The target is a gamma-glutamylcyclotransferase family protein from Aestuariivivens sediminis: MHSTNYLFVYGTLLSDVNNAMSKFLETHSEYVGKGYFPGKLYMVDWYPGAIAIKQGKNKVFGRIYRMSNAQKVLEVLDGYEGIDEGLYKRHIMEVFLESKTVYNCWVYLYNQPITDLEQIQSGDFLNP

The starting binder is a nanobody: QVQLVESGGGSAQPGGSLRLSCAVSGSLSGAFTVGWFRQAPGKQRELVARILSGGDETNYADSVKGRFTISRDNGWNTVYLQSNSLKPEDSAVYYCNVRLFHKLYPDDRDYWGQGTQVTVSS

Predicted structure:
Amino acid sequence: MHSTNYLFVYGTLLSDVNNAMSKFLETHSEYVGKGYFPGKLYMVDWYPGAIAIKQGKNKVFGRIYRMSNAQKVLEVLDGYEGIDEGLYKRHIMEVFLESKTVYNCWVYLYNQPITDLEQIQSGDFLNP
Amino acid sequence: QVQLVESGGGSAQPGGSLRLSCAVSGSLSGAFTVGWFRQAPGKQRELVARILSGGDETNYADSVKGRFTISRDNGWNTVYLQSNSLKPEDSAVYYCNVRLFHKLYPDDRDYWGQGTQVTVSS
Repeated sequence: MHSTNYLFVYGTLLSDVNNAMSKFLETHSEYVGKGYFPGKLYMVDWYPGAIAIKQGKNKVFGRIYRMSNAQKVLEVLDGYEGIDEGLYKRHIMEVFLESKTVYNCWVYLYNQPITDLEQIQSGDFLNP
Repeated sequence: QVQLVESGGGSAQPGGSLRLSCAVSGSLSGAFTVGWFRQAPGKQRELVARILSGGDETNYADSVKGRFTISRDNGWNTVYLQSNSLKPEDSAVYYCNVRLFHKLYPDDRDYWGQGTQVTVSS
């Protein structure tokens, strides 16, 4: 899959954070629901970072949005997420709702070393 | 580093028009806004208009809606404020602003121009 209009967010883009970029996402998308993917969540600084895992029980929890104009929204968010600096990478991943429905979503995965980072065991940035 | 230079200020009669320009030096990419703020003597600096990267979403102060229009060229090298139906209350120093949004910096970064005076006769 090469593109999708769905975005899964698990950190500072969550609407609860209520910063300029979470507001931008909220006004340029429609909320779909809560979901998760198999992964581990780490506290990087004031912001978290997630990695994907193939096996194990860890989940990264967050929210799915359908972007009204994916190209323009992602252009803005890529800048915020430091894609050009290699801070995060953007990947399409399967994201699961509690209903077992699956969405293919863009996800910003952390792209720096995690060896000295503390894991958020809950996998949930808002409920660590 | 971003540098901002305003031009186009000056004097106008009530009901007149002025076109302000902000020349932007440096590269803008990713998440940012470019906009105009103003400050009259004895008042706080206030937002006039801003335009967001990517989607070109605009935001206007209520006091200027329908009278002022913000726009930009394709490369974000110049941002304009077309100021029509000017009133004496519009008299102020107008400042160009760039605000950058980046996850590494918990506080947004602001760049400001030197300002250009707009004076509308009473």

The site has a helical face, including target Ala20, Met21, Phe24, His28 and the stretch from Lys72 to Glu81, and an aromatic-rich patch around Trp46, Tyr47, Leu87 and Tyr88. The binder's Ala31 (CDR1), Leu52 and Glu57 (CDR2) and Phe101 (CDR3) meet the helices, while Lys103, Leu104 and Pro106 of CDR3 reach the patch. Numbering is sequential along each chain, not an antibody scheme. All structures and outcomes here are model predictions, untested by experiment. Each mutant is compared with the parent sequence, the best design at that point.

The first mutation is Asp108→Pro, at a CDR3 position with no lasting target contact. The mutant is predicted to bind far better and becomes the parent sequence. Proline stays off the target too, although binder Lys103 gains packing against target Glu81 and binder Glu57 loses some against target His28. These shifts hardly explain so large a gain; proline may stiffen the loop in a useful shape.

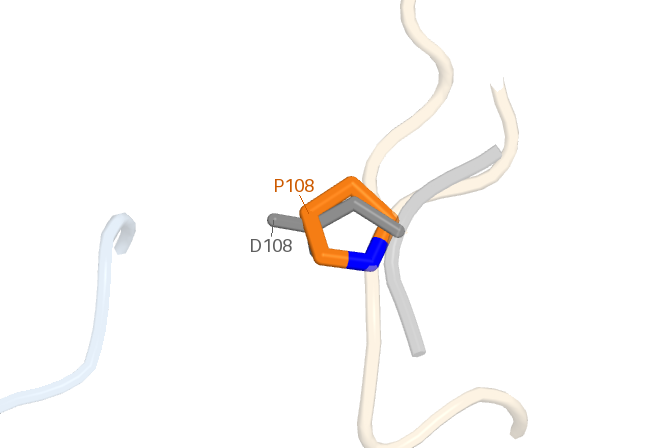
Asp108→Pro, with the old side chain gray and the new one orange; target residues, blue in close-ups, are too distant to appear here. Dashes in these pictures mark polar contacts in a single prediction; the discussion ignores those that don't recur across predictions.

Glu57→Thr changes the CDR2 residue that hydrogen-bonds to target His28. Predicted binding is weaker. Threonine rests against the histidine without the bond, perhaps because it is too short to make it.

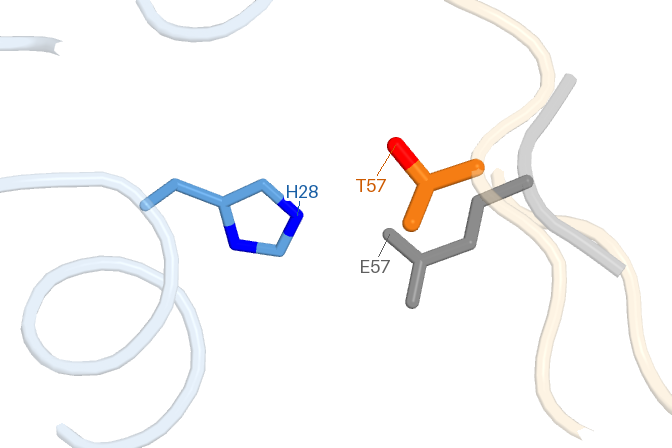
Glu57→Thr beside target His28.

Glu57→Asn puts a neutral amide in place of the same partner of target His28. The calculation strongly disfavors it, and glutamate stays. Asparagine only grazes target Thr27 and His28, suggesting that polarity cannot substitute for glutamate's length or charge.

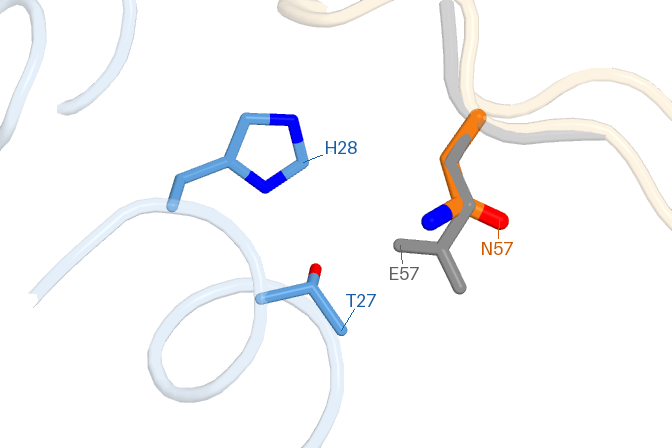
Glu57→Asn with target Thr27 and His28, the old binder superimposed on the new pose.

Leu104→Asp and Pro106→Met come together in CDR3, where the leucine lies against target Tyr47 and Leu87 and the proline against Trp46. The predicted effect is negative. Met106 keeps the Trp46 contact, while Asp104 trades the leucine's packing for a hydrogen bond to Tyr47. Placing a charge on a greasy patch is a plausible cost, but so is losing proline's rigidity.

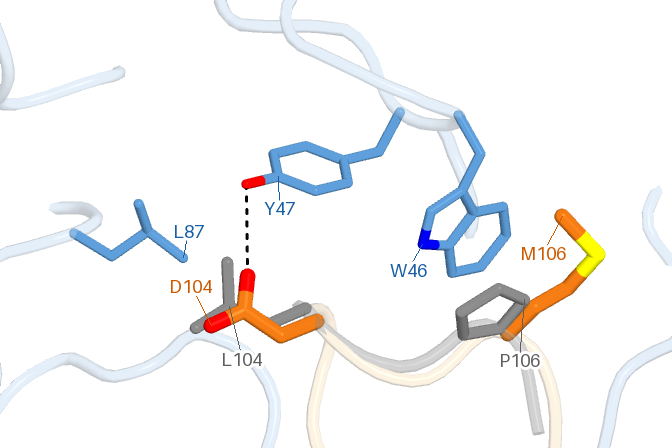
Leu104→Asp and Pro106→Met with target Trp46, Tyr47 and Leu87.

Gly54→Arg adds a long, charged side chain where CDR2 just brushes target Glu75 and Val76. This mutant is predicted to bind far worse. Arginine does settle against both residues, so the contacts do not explain the loss. The loop may need the backbone angles that glycine allows.

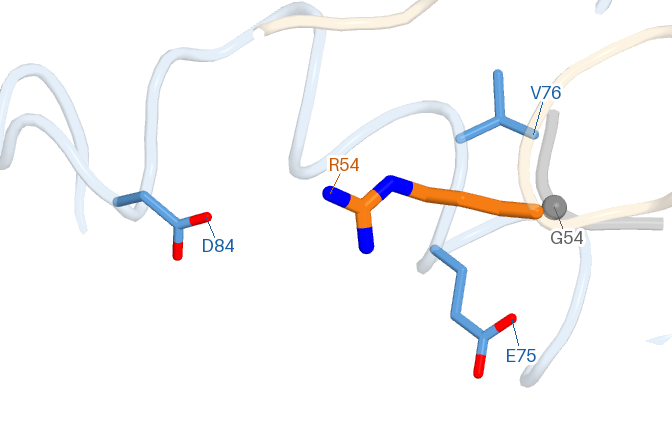
Gly54→Arg near target Glu75, Val76 and Asp84.

The next mutant pairs Ala31→Pro with His102→Gln. In the parent sequence, the alanine touches target Val76 and Tyr80, and the CDR3 histidine hydrogen-bonds to target Glu85. The pair is predicted to be very harmful. The binder can no longer be placed reliably on the target. Proline might distort CDR1, or glutamine might serve Glu85 poorly; the two cannot be separated.

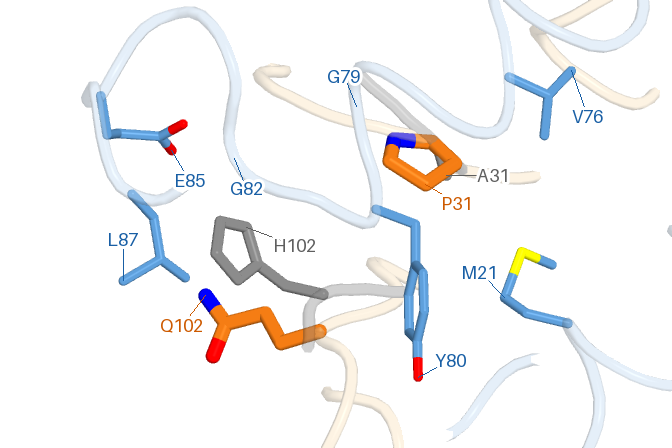
Ala31→Pro and His102→Gln overlaid on the earlier pose, among target residues including Val76, Tyr80 and Glu85.

Gly55→Val alters a CDR2 residue in faint contact with target Lys72. Predicted binding is stronger, and the mutation is carried forward. Valine nestles against target Phe24 and Lys72, probably covering the aromatic ring and the lysine's hydrocarbon stem. The gain comes even though binder Glu57 loses its hydrogen bond to target His28.

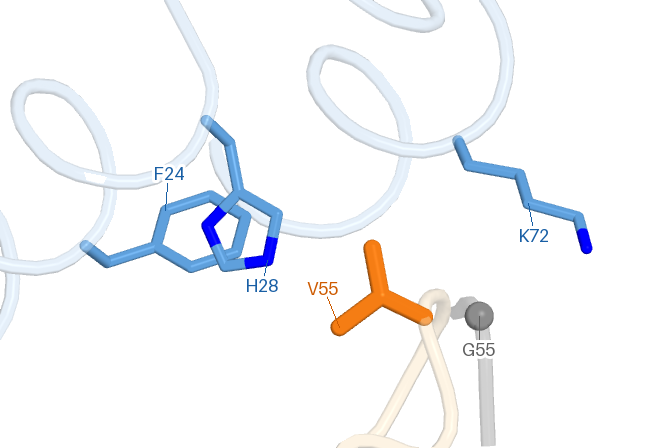
Gly55→Val with target Phe24, His28 and Lys72.

Leu100→Ile moves a methyl branch in a CDR3 residue that has no persistent target contact. Predicted binding is essentially unchanged, so the parent sequence keeps leucine. Isoleucine also stays clear of the target. The bond from binder Glu57 to target His28 returns, which suggests that this bond alone is worth little.

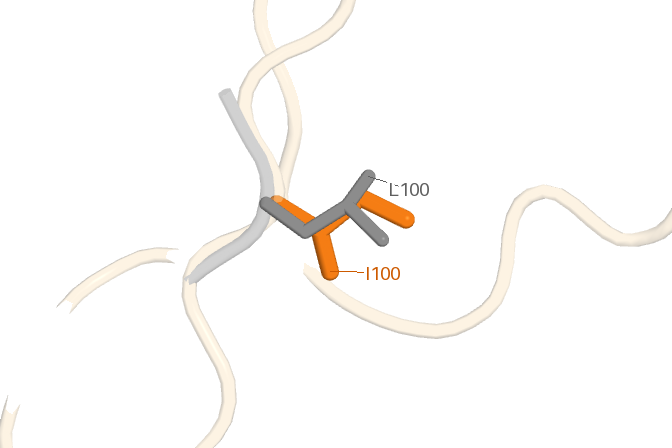
Leu100→Ile, with no target residue near enough to draw.

Gly54→Arg is now combined with Leu104→Trp. The glycine skims target Lys72, Glu75 and Val76, and the leucine sits against Tyr47 and Leu87. The calculation disfavors the combination. Arg54 forms salt bridges with target Glu75 and Asp84 and a hydrogen bond to the Glu75 backbone, while Trp104 touches Glu85 and Leu87 but leaves Tyr47. Elsewhere, binder Val55 shifts from target Phe24 toward Glu75 and Val76, binder Ala31 leaves Val76, and binder His102 loses its bond to Glu85. The larger side chains seem to gain their contacts by disturbing existing ones.

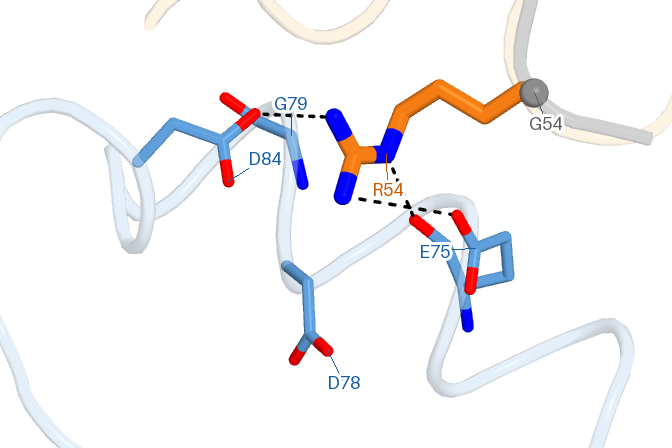
Gly54→Arg with target Glu75, Asp78, Gly79 and Asp84, the old binder superimposed on the new pose.

Gly54→Thr and Glu57→Leu change two lightly engaged CDR2 residues, the first near target Lys72, Glu75 and Val76, the second near His28. The predicted effect is strongly negative. No dependable binding pose emerges, so there are no contacts to interpret. Either the loss of glycine's flexibility or the loss of the acid could contribute.

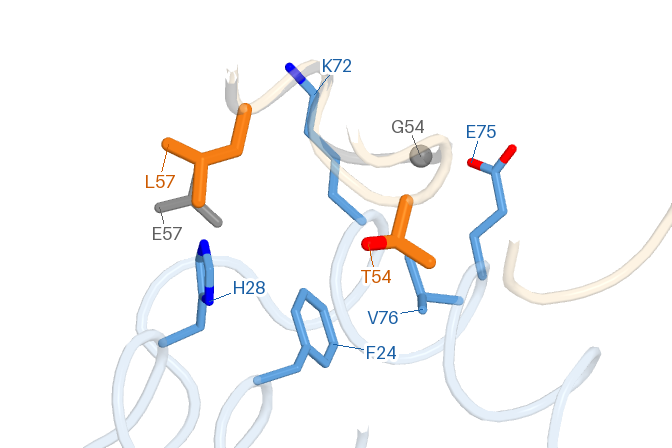
Gly54→Thr and Glu57→Leu overlaid on the earlier pose, with target Phe24, His28, Lys72, Glu75 and Val76.

Phe101→Ile replaces the CDR3 ring that covers target Ala20 and Met21. Predicted binding is much weaker. Isoleucine retains Met21 but misses Ala20, so being hydrophobic is apparently not enough here.

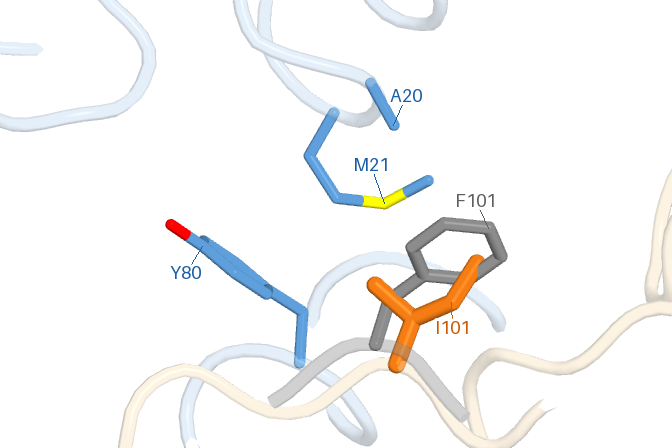
Phe101→Ile with target Ala20, Met21 and Tyr80.

Phe101→Val exchanges the same ring over target Ala20 and Met21 for a smaller branched side chain. The mutant is predicted to bind far worse. Valine touches target Met21 and Tyr80 but not Ala20, and binder Leu104 slips off target Tyr47. Binder Ala31 and Glu57 regain contacts with Met21 and His28, respectively, which evidently do not make up for the ring.

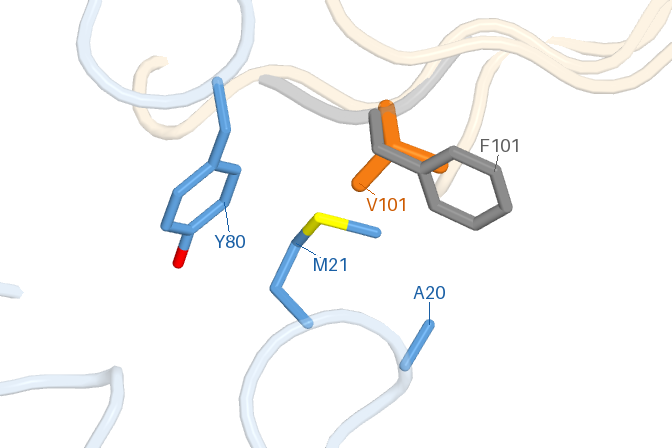
Phe101→Val with target Ala20, Met21 and Tyr80.

Phe101→Leu arrives with Lys103→Arg. The phenylalanine covers target Ala20 and Met21. The lysine lies among target Tyr47, Tyr80 and Tyr88, forms a salt bridge with Glu81, and uses its backbone to hydrogen-bond to Trp46 and Tyr80. Together the mutations are predicted to be harmful. Leu101 holds only Met21. Arg103 preserves most of the lysine's contacts and adds target Leu87 and a hydrogen bond to Thr12, but loses the Trp46 bond. Uncovering Ala20 is again a likely cost, though arginine's own effect is unknown.

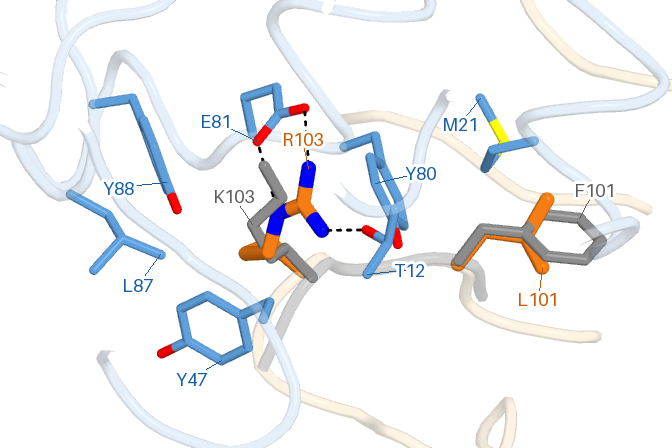
Lys103→Arg and Phe101→Leu among target Thr12, Met21, Tyr47, Tyr80, Glu81, Leu87 and Tyr88.

Glu57→Asn is repeated in the parent sequence carrying Val55, where the glutamate only brushes target His28. It is strongly disfavored by the calculation. Asparagine makes similarly faint contact, so the contacts offer no explanation. Glutamate's charge may matter even without a steady hydrogen bond.

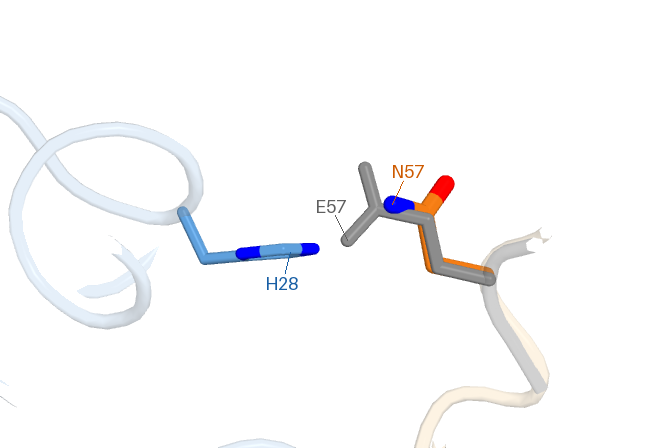
Glu57→Asn next to target His28.

Leu100→Ile is paired with Phe101→Trp; the leucine has no regular target partner, and the phenylalanine rests on target Ala20 and Met21. The predicted effect is positive, and both mutations enter the parent sequence. Trp101 keeps both contacts, binder Ala31 reaches Met21, and binder Glu57 bonds to target His28 again. Ile100 remains off the target and makes no difference alone, so tryptophan probably supplies the gain, perhaps by covering the same patch with a broader ring.

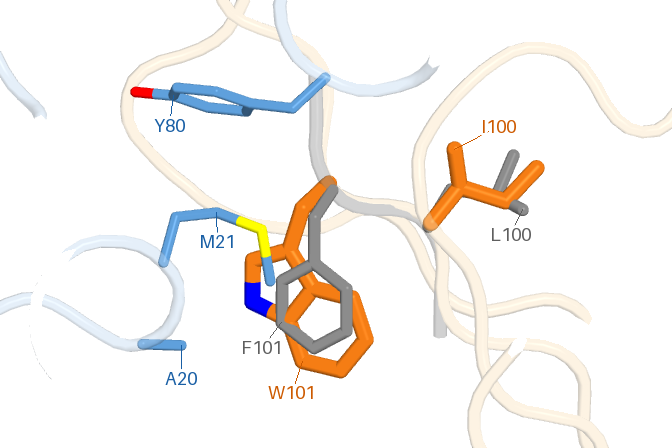
Phe101→Trp and Leu100→Ile with target Ala20, Met21 and Tyr80.

Leu104→Pro changes the residue lying against target Tyr47 and Leu87. It is predicted to be harmless but no improvement, and leucine is retained. Proline keeps Tyr47, gives up Leu87, and takes over the backbone hydrogen bond to target Trp46 from binder Lys103. That lysine gains a bond to target Thr12, and binder His102 adds packing against target Glu85. The gains and losses appear to cancel.

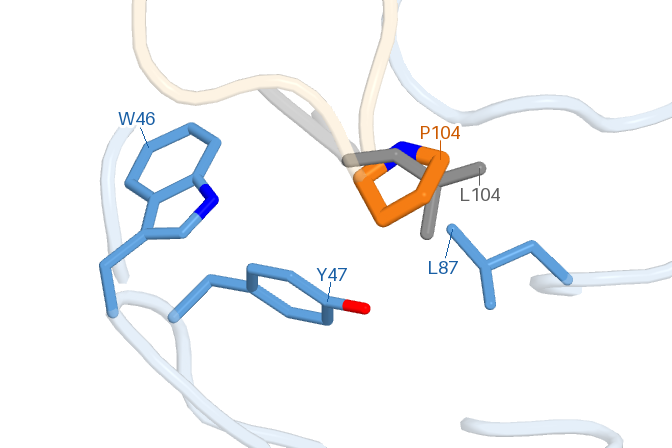
Leu104→Pro with target Trp46, Tyr47 and Leu87.

The best design overall carries Gly55→Val, Leu100→Ile, Phe101→Trp and Asp108→Pro, and is predicted to bind far better than the start, with a confidently modelled interface: QVQLVESGGGSAQPGGSLRLSCAVSGSLSGAFTVGWFRQAPGKQRELVARILSGVDETNYADSVKGRFTISRDNGWNTVYLQSNSLKPEDSAVYYCNVRIWHKLYPDPRDYWGQGTQVTVSS

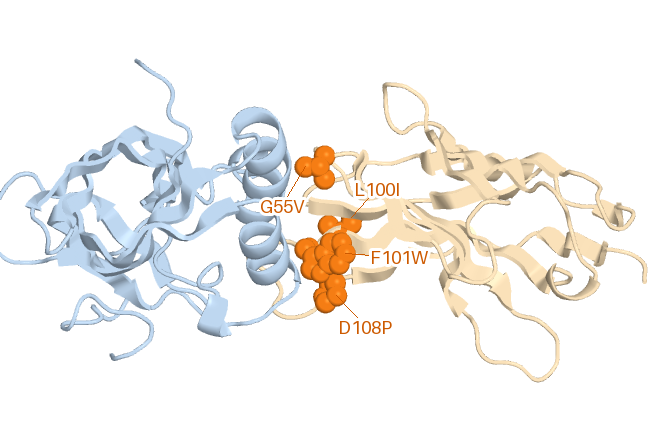
The final complex, with the target pale blue, the binder pale orange and the mutated side chains as orange spheres.

The predictions favor a binder whose CDR3 spans both parts of the site. Position 101 calls for a large aromatic over target Ala20 and Met21, with tryptophan the best tried. Binder Lys103 lies among the target's tyrosines and pairs with Glu81, while binder Ser29 and His102 hydrogen-bond to target Glu85, although none of these is tested alone. Leucine or proline at 104 suits target Tyr47, and binder Pro106 rests on Trp46. Away from the interface, proline is strongly preferred to aspartate at 108, while leucine and isoleucine serve equally at 100.

On the helical face, the predictions favor Ala31 against target Met21 and Val76, nonpolar Leu52 and Val55 against target Phe24, glycine at 54, and glutamate at 57 near target His28. They disfavor aliphatic residues at 101, shorter neutral residues at 57, and arginine at 54, even in a mutant where it forms new salt bridges. Pro31 with Gln102, Thr54 with Leu57, and Asp104 with Met106 are disfavored as pairs.